Reading side-chain swaps in a minibinder against a Nisaea methyltransferase

The target is a class I SAM-dependent methyltransferase from Nisaea, possibly a single domain of the full protein. The binder is a 71-residue minibinder.

Target sequence: MHSYSRSNPSPRYLELLALYKTMHAEGFVRDTGNGEVRVAAAEAYPGQQILNHLPRVRELVQKHEAETVLDYGCGKGLQYRSVQLRDKNGKTGSVQDYWGVSEIRLYDPGVPDFSELPAMQSDGVICTDVLEHIPESDLLWVVEELYSQARKFVYAAVACYPAQALLPTGENAHETVRPPSWWRELFSVVGRYHPQVAVFVDCETK

Starting binder: MIKIETKKELIDFALKNADEFMKNPEGDKKVVKFEIDGKKYKLELIYIPSGKNDLITIMIFSDDGELLKIL

Here is the predicted structure of the unmutated complex.
């Protein structure tokens, strides 16, 4: 059996990456349950889903005294560039200000501006709504990469249900749909080799 | 259906809903549908606890899910 890695990803991983790049550049179709809806390229994966996880990441940043965070699979990055967090007086701030970190690093292999993985570790690594898009054959090396990029913690959020988004082929965009126990075991197995890194896996069910 | 005709009405509507949601948050997200000239839109509010100074995001989407504006 051939073992896949960052330098030797599976053929399916490469196929899905190419399809994901197409979705970013050209848009995609959502199956809403009431019909299919076209999502334009500019609106494809803007990054706003991280907004559902901001307080949990802040807790981890504070607990571990993190100064840097890597967003692994950040999409187009609008969550950091455009989102305004407004207080009761109308004063606005950024996600970076809310987390209290000195740097947010961005990686997404499907987005040209963010296509290179940082060379240095970050204090925390966050990975939300990414892993369900990865083939099972590649998940071990991808999860290993999350741990290897982190000095102090990994936060993952994984959808354990099919996507509304469709690949250009018409296939469901969620390649790996598995129950929460499966994902937690995967992280546990890899995490045994990284005892210095705290891990928090949020498994979302519908 | 809530109908909005002007930019001022839209801004006032969004800010009023944000203020109300922040006073009595129920969950982390609130979605309010409205119309402009017969077209459907969604106001999405995300409540972000911060201790002393809780925060909110205010976003407007088309009914089809296109992000149109951040306030």
């Amino acid at each position: 059996m051939h073992s896949y890695s960052r330098s030797n990803p599976s053929p399916r991983y490469l196929e899905l990456l190419a399809l994901y790049k197409t979705m970013h550049a050209e848009g995609f179709v959502r199956d809403t349950g009431n019909g299919e809806v076209r999502v334009a390229a500019a609106e494809a994966y803007p990054g706003q889903q991280i907004l559902n996880h901001l307080p949990r990441v802040r807790e981890l940043v504070q607990k571990h005294e993190a100064e840097t965070v890597l967003d692994y699979g950040c999409g187009k990055g609008l969550q950091y560039r455009s989102v305004q967090l407004r207080d009761k007086n109308g004063k606005t701030g950024s996600v970076q200000d809310y987390w209290g970190v000195s740097e947010i690093r961005l990686y997404d292999p499907g987005v040209p501006d963010f296509s290179e993985l940082p060379a240095m570790q970050s204090d925390g690594v966050i990975c939300t709504d990414v892993l369900e898009h990865i083939p099972e054959s590649d998940l071990l090396w991808v999860v290993e990469e999350l741990y290897s990029q982190a000095r102090k913690f990994v936060y993952a959020a994984v959808a354990c249900y099919p996507a509304q988004a469709l690949l250009p082929t018409g296939e469901n965009a969620h390649e790996t749909v598995r129950p929460p126990s499966w994902w937690r075991e995967l992280f546990s197995v890899v995490g045994r080799y990284h005892p210095q890194v705290a891990v928090f896996v949020d498994c979302e069910t519908k | 259906m809530i109908k909005i005709e002007t930019k001022k009405e839209l801004i006032d509507f969004a800010l009023k809903n944000a203020d109300e949601f922040m006073k009595n948050p129920e969950g982390d997200k609130k979605v309010v549908k409205f119309e402009i000239d017969g077209k459907k839109y969604k106001l999405e509010l995300i409540y972000i606890p911060s201790g002393k100074n809780d925060l909110i995001t205010i976003m407007i989407f088309s009914d089809d899910g296109e992000l149109l504006k951040i306030l």

The site combines a target strand running from Gln84 to Asp87 with neighboring helices that present Leu51, Pro55 and Tyr98. It offers backbone hydrogen bonding, charged side chains and nonpolar surface. All structures and outcomes here are computed predictions, untested by experiment.

Step 1 is Ile56→Phe, in the binder's third strand. Ile56 lies against target Arg86, and their backbones share a hydrogen bond. Where does this variant land relative to the starting design?

Prediction: Below it. Phe56 keeps the same contacts, and binder Leu67 gains one with target Pro46, so the contacts do not explain the drop. The starting design remains the running best.

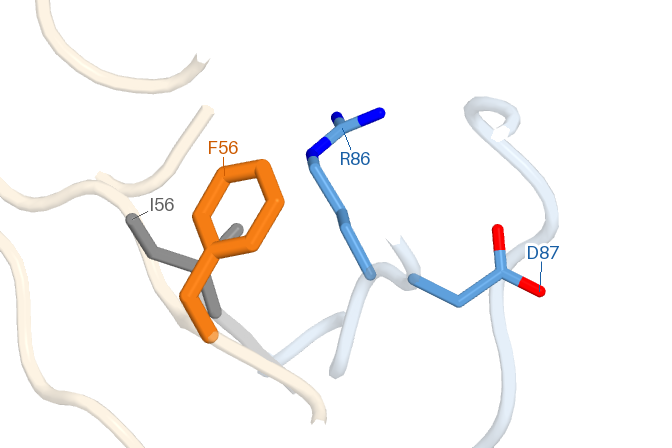
Ile56→Phe beside target Arg86 and Asp87, with the old side chain gray, the new one orange and target residues blue. Dashes in these pictures mark polar contacts in a single prediction; some don't hold up in repeat predictions, and the text doesn't count them.

Step 2 is Leu15→Ser, in the binder's first helix, where leucine only grazes target Arg86. What's the binding verdict?

Prediction: Favorable, with much stronger binding. Ser15 hydrogen-bonds to Arg86, the pose shifts, and binder Asp19 forms a salt bridge with the same arginine. Binder Ile48 leaves target Tyr98 and replaces binder Ile46 against target Leu51. A small hydroxyl group probably suits the charged end of Arg86 better than a bulky hydrocarbon does. Ser15 is carried forward.

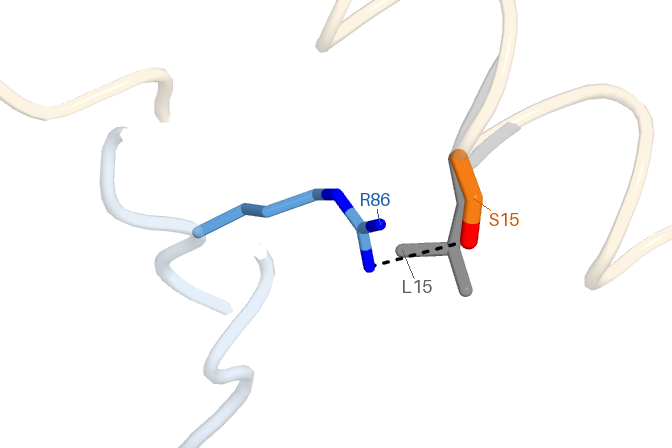
Leu15→Ser with target Arg86, the old binder overlaid on the new pose.

Step 3 is Gly65→Pro, in the fourth strand. The glycine is just within reach of target Ala42 and Glu43. What's the effect on binding?

Prediction: Negative. Pro65 finds no lasting contact. Despite a new salt bridge from binder Lys42 to target Glu43, binder Ile48 and Met59 leave target Leu51, and binder Leu67 leaves target Leu78. Proline's constrained backbone may distort the strand and disturb this packing. Gly65 stays.

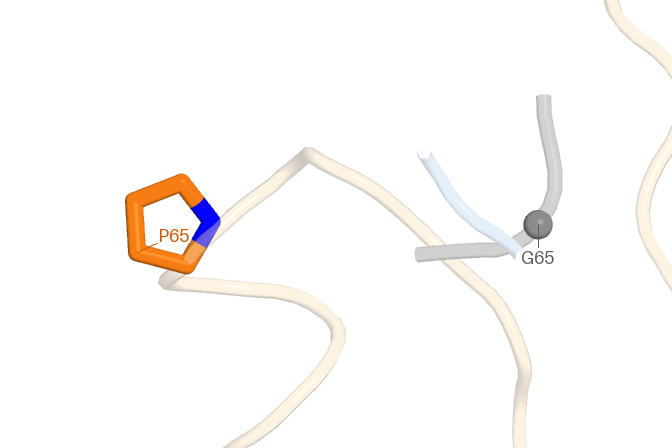
Gly65→Pro, with the old binder overlaid on the new pose and no target residue near enough to draw.

Step 4 is Met59→Phe, in the third strand. The methionine rests on target Leu51 and Val83. Does the variant show enhanced affinity over the running best?

Prediction: No, greatly diminished. The variant cannot be placed reliably on the target, so its contacts are unknown. A rigid ring may not fit where flexible methionine does. Met59 stays.

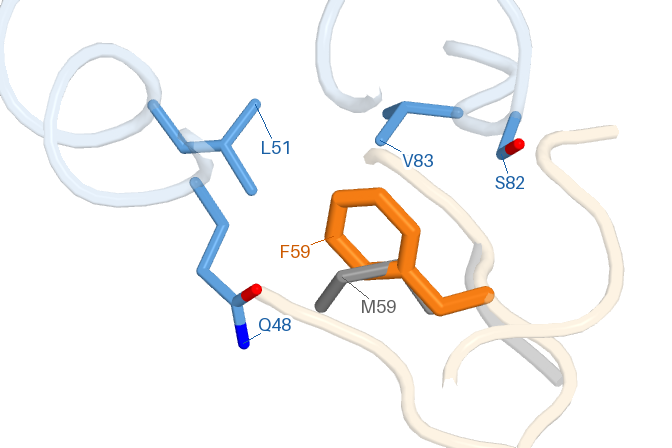
Met59→Phe, overlaid on the earlier design's pose, with target Gln48, Leu51, Ser82 and Val83.

Step 5 is Asp54→His, at a loop position that only brushes target Arg86, Asp87 and Lys88. Would this swap hurt the binder's grip?

Prediction: Yes, it would weaken binding sharply. His54 makes the same faint contacts, but binder Ser15 loses its hydrogen bond to Arg86, and binder Ile48 comes off target Leu51. The harm therefore seems indirect, perhaps from the ring unsettling how the binder sits. Asp54 stays.

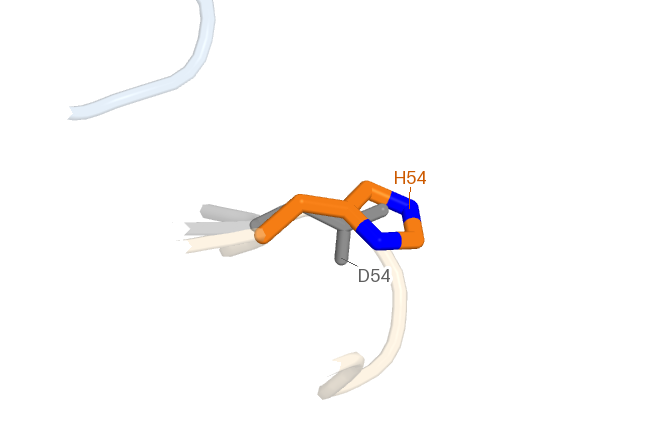
Asp54→His, with no target residue close enough to show.

Step 6 is Asp19→Trp, in the first helix. The aspartate forms a salt bridge with target Arg86. Is this variant going to bind worse?

Prediction: Yes, far worse. Trp19 merely skims target Lys88, the pose shifts, and Arg86 loses both the salt bridge and the hydrogen bond from binder Ser15. Binder Ile48 moves from target Leu51 back to Tyr98. A large neutral ring apparently cannot replace a carboxylate as the arginine's partner. Asp19 stays.

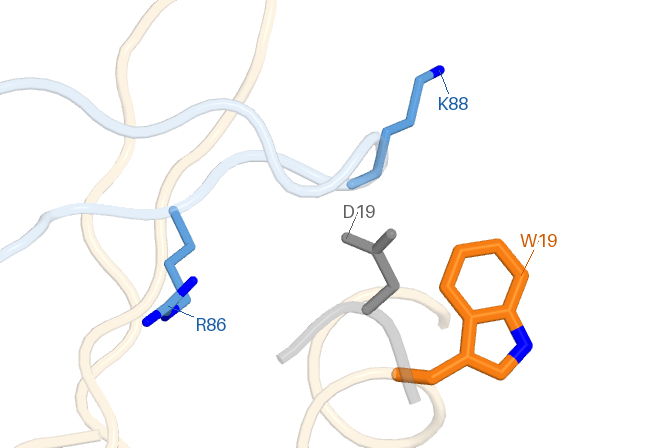
Asp19→Trp with target Arg86 and Lys88.

Step 7 is Ile70→Pro, in the loop at the binder's C-terminal end. The isoleucine leans on target Gln84. Where does the variant land relative to the running best?

Prediction: Above it. Pro70 sits against target Arg81 and Ser82 instead. Its compact ring may fit this spot or steady the end of the chain better than isoleucine does. Pro70 joins Ser15 in the running best.

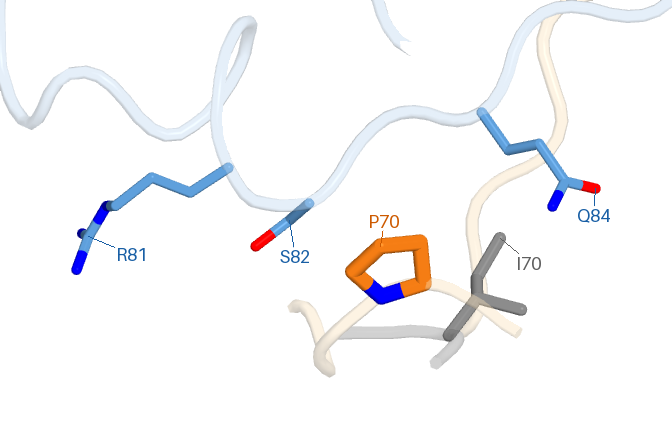
Ile70→Pro with target Arg81, Ser82 and Gln84.

Step 8 is Leu55→Met, in the third strand. The leucine contacts target Asp87 and Tyr98. What's the binding verdict?

Prediction: Unfavorable, with weaker binding. Met55 keeps those partners and adds target Leu85 and Arg86. Binder Met59 reaches target Gln48, while binder Ile48 loses target Leu51. That loss, or the cost of ordering a more flexible side chain, may outweigh the added contacts. Leu55 stays.

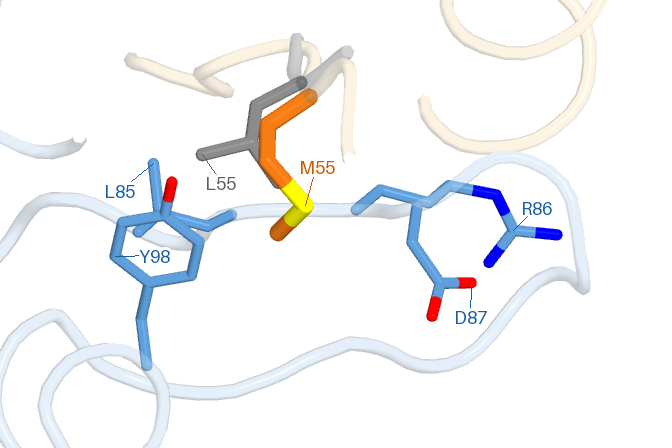
Leu55→Met with target Leu85, Arg86, Asp87 and Tyr98.

Step 9 is Pro70→Lys, replacing the ring that rests on target Arg81 and Ser82. What's the effect on binding?

Prediction: Negative. Lys70 has no stable hold on the target, and binder Lys69 now lies near the similarly charged Arg81. Extra positive charge is probably unwelcome beside that arginine. Pro70 stays.

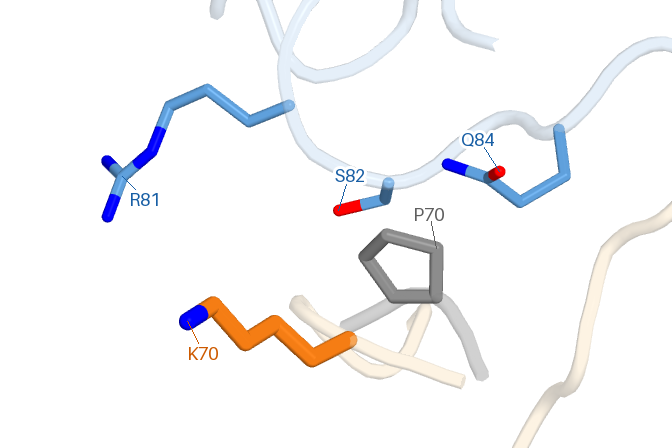
Pro70→Lys with target Arg81, Ser82 and Gln84.

Step 10 is Thr57→Ala, in the third strand. The threonine presses against target Leu51 and Leu85. Does this variant show enhanced affinity over the running best?

Prediction: Yes, enhanced. Ala57 keeps the contact with Leu51 and gives up Leu85, so no added contact explains the gain. A small nonpolar side chain may sit more easily among leucines than a branched one bearing a hydroxyl. Ala57 is carried forward.

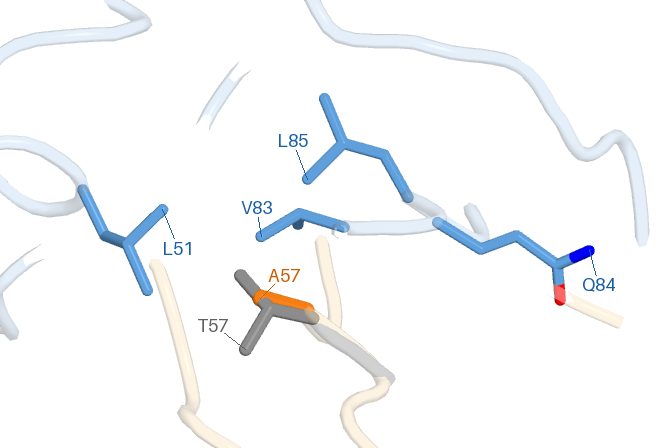
Thr57→Ala with target Leu51, Val83, Gln84 and Leu85.

Step 11 is Leu67→Arg, in the fourth strand. The leucine lies on target Leu78 and Ser82. Would the swap hurt the binder's grip?

Prediction: No, binding should hold steady. Arg67 preserves both contacts and hydrogen-bonds to the backbone of target Pro46. Its hydrocarbon stem probably stands in for leucine, while the new bond may only repay the cost of shedding water. Leu67 stays.

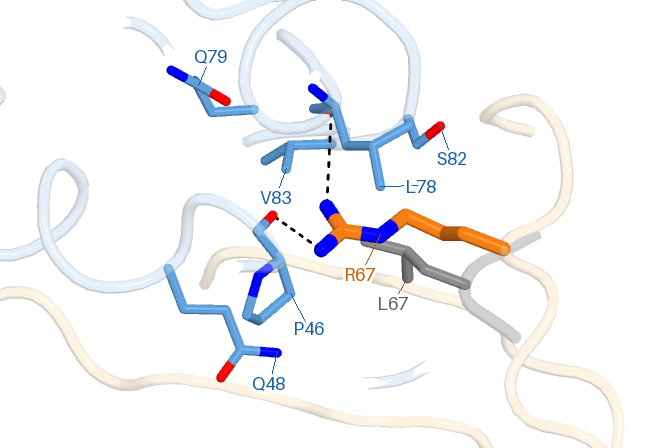
Leu67→Arg among target residues including Pro46, Leu78 and Ser82.

Step 12 is Pro70→Thr. The proline still meets target Arg81 and Ser82. Is this variant going to bind worse?

Prediction: No, about equally. Thr70 makes no persistent target contact, so proline's packing appears dispensable. This suggests that lysine's penalty comes from its charge, and that the gain in step 7 may owe something to removing isoleucine. Pro70 stays.

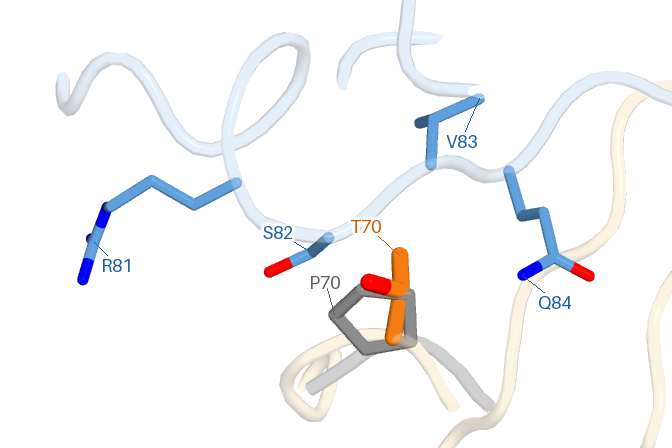
Pro70→Thr with target Arg81, Ser82, Val83 and Gln84.

Step 13 is Asp64→Lys, a charge reversal in a binder loop. In the running best, the aspartate has only a glancing contact with target Ala42. Where does the variant land?

Prediction: On par. Lys64 is just as peripheral. Binder Ala57 and Met59 lose target Leu51, while binder Glu44 and Met59 pick up target Tyr45 and binder Asp28 meets target Gln48. These changes may offset one another. Asp64 stays.

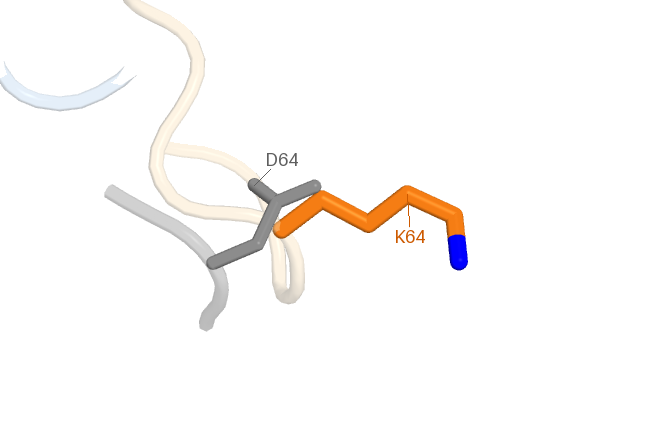
Asp64→Lys, with no target residue near enough to draw.

Step 14 is Leu55→Ile, moving the branch point of the side chain that touches target Asp87 and Tyr98. What's the binding verdict?

Prediction: Indifferent, with no real change. Ile55 reaches the same target residues as methionine does in step 8, but binder Ile48 now keeps target Leu51, which may explain the difference. Elsewhere, binder Asn53 loses target Asp87 and binder Ala57 loses Leu51, while contacts form with target Tyr45 and Gln48. Leu55 stays.

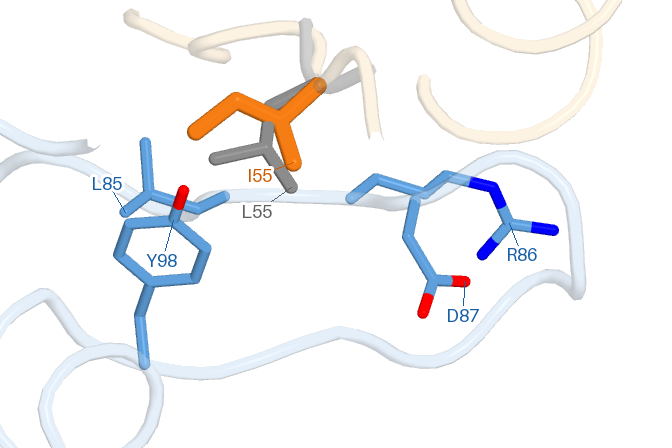
Leu55→Ile with target Leu85, Arg86, Asp87 and Tyr98.

Step 15 is Asp54→Pro. The aspartate remains at the fringe of target Arg86, Asp87 and Lys88. What's the effect on binding?

Prediction: Neutral. Pro54 touches them just as lightly, and binder Asn53 lets go of Asp87 at no evident cost. The negative charge thus seems unnecessary, and histidine's penalty more likely reflects the disturbed contacts of binder Ser15 and Ile48, which proline preserves. Asp54 stays.

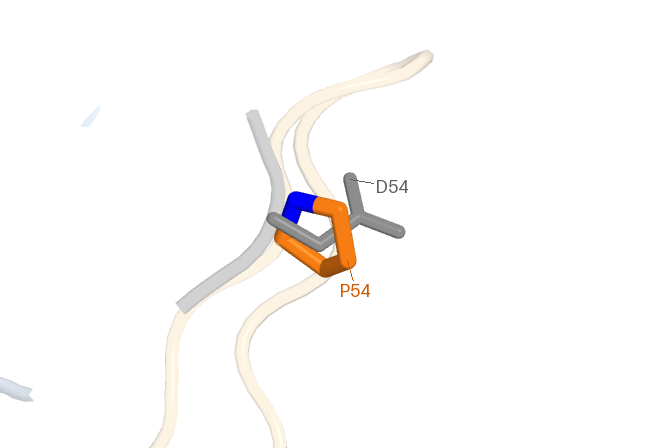
Asp54→Pro, with no target residue close enough to show.

The best design overall is Leu15→Ser + Thr57→Ala + Ile70→Pro. It is predicted to bind far better than the start, and its interface is modelled with confidence.

Final binder: MIKIETKKELIDFASKNADEFMKNPEGDKKVVKFEIDGKKYKLELIYIPSGKNDLIAIMIFSDDGELLKPL

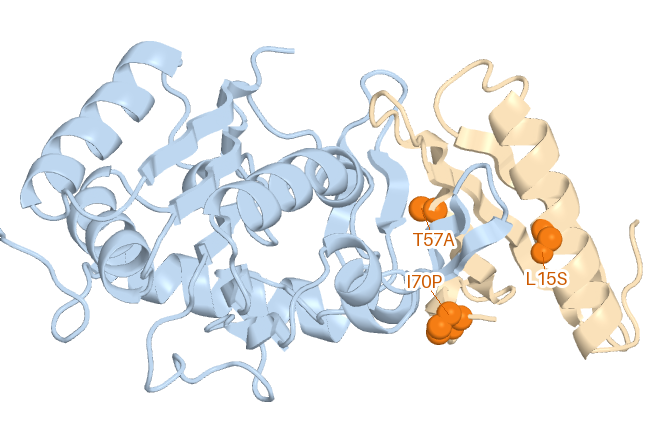
The whole final complex, with the target pale blue, the binder pale orange and side chains that differ from the start as orange spheres.

The predictions favor a binder that gives target Arg86 polar partners: a small hydrogen-bonding side chain at binder position 15 and a carboxylate at 19. Alongside them, binder Ile56 and Ile58 pair backbone to backbone with target Arg86 and Gln84.

Around target Leu51, they favor nonpolar side chains of modest size: isoleucine at binder position 48, alanine at 57 and flexible methionine at 59. Leucine or isoleucine suits position 55 against target Tyr98, and proline or threonine suits position 70. Position 64 tolerates a charge reversal, and 67 accepts leucine or arginine.

The predictions argue against phenylalanine at binder positions 56 and 59, tryptophan at 19, histidine at 54, methionine at 55, proline at 65 and lysine at 70. Added contacts alone do not assure stronger predicted binding, and preserving the interactions around target Arg86 and Leu51 appears to matter more.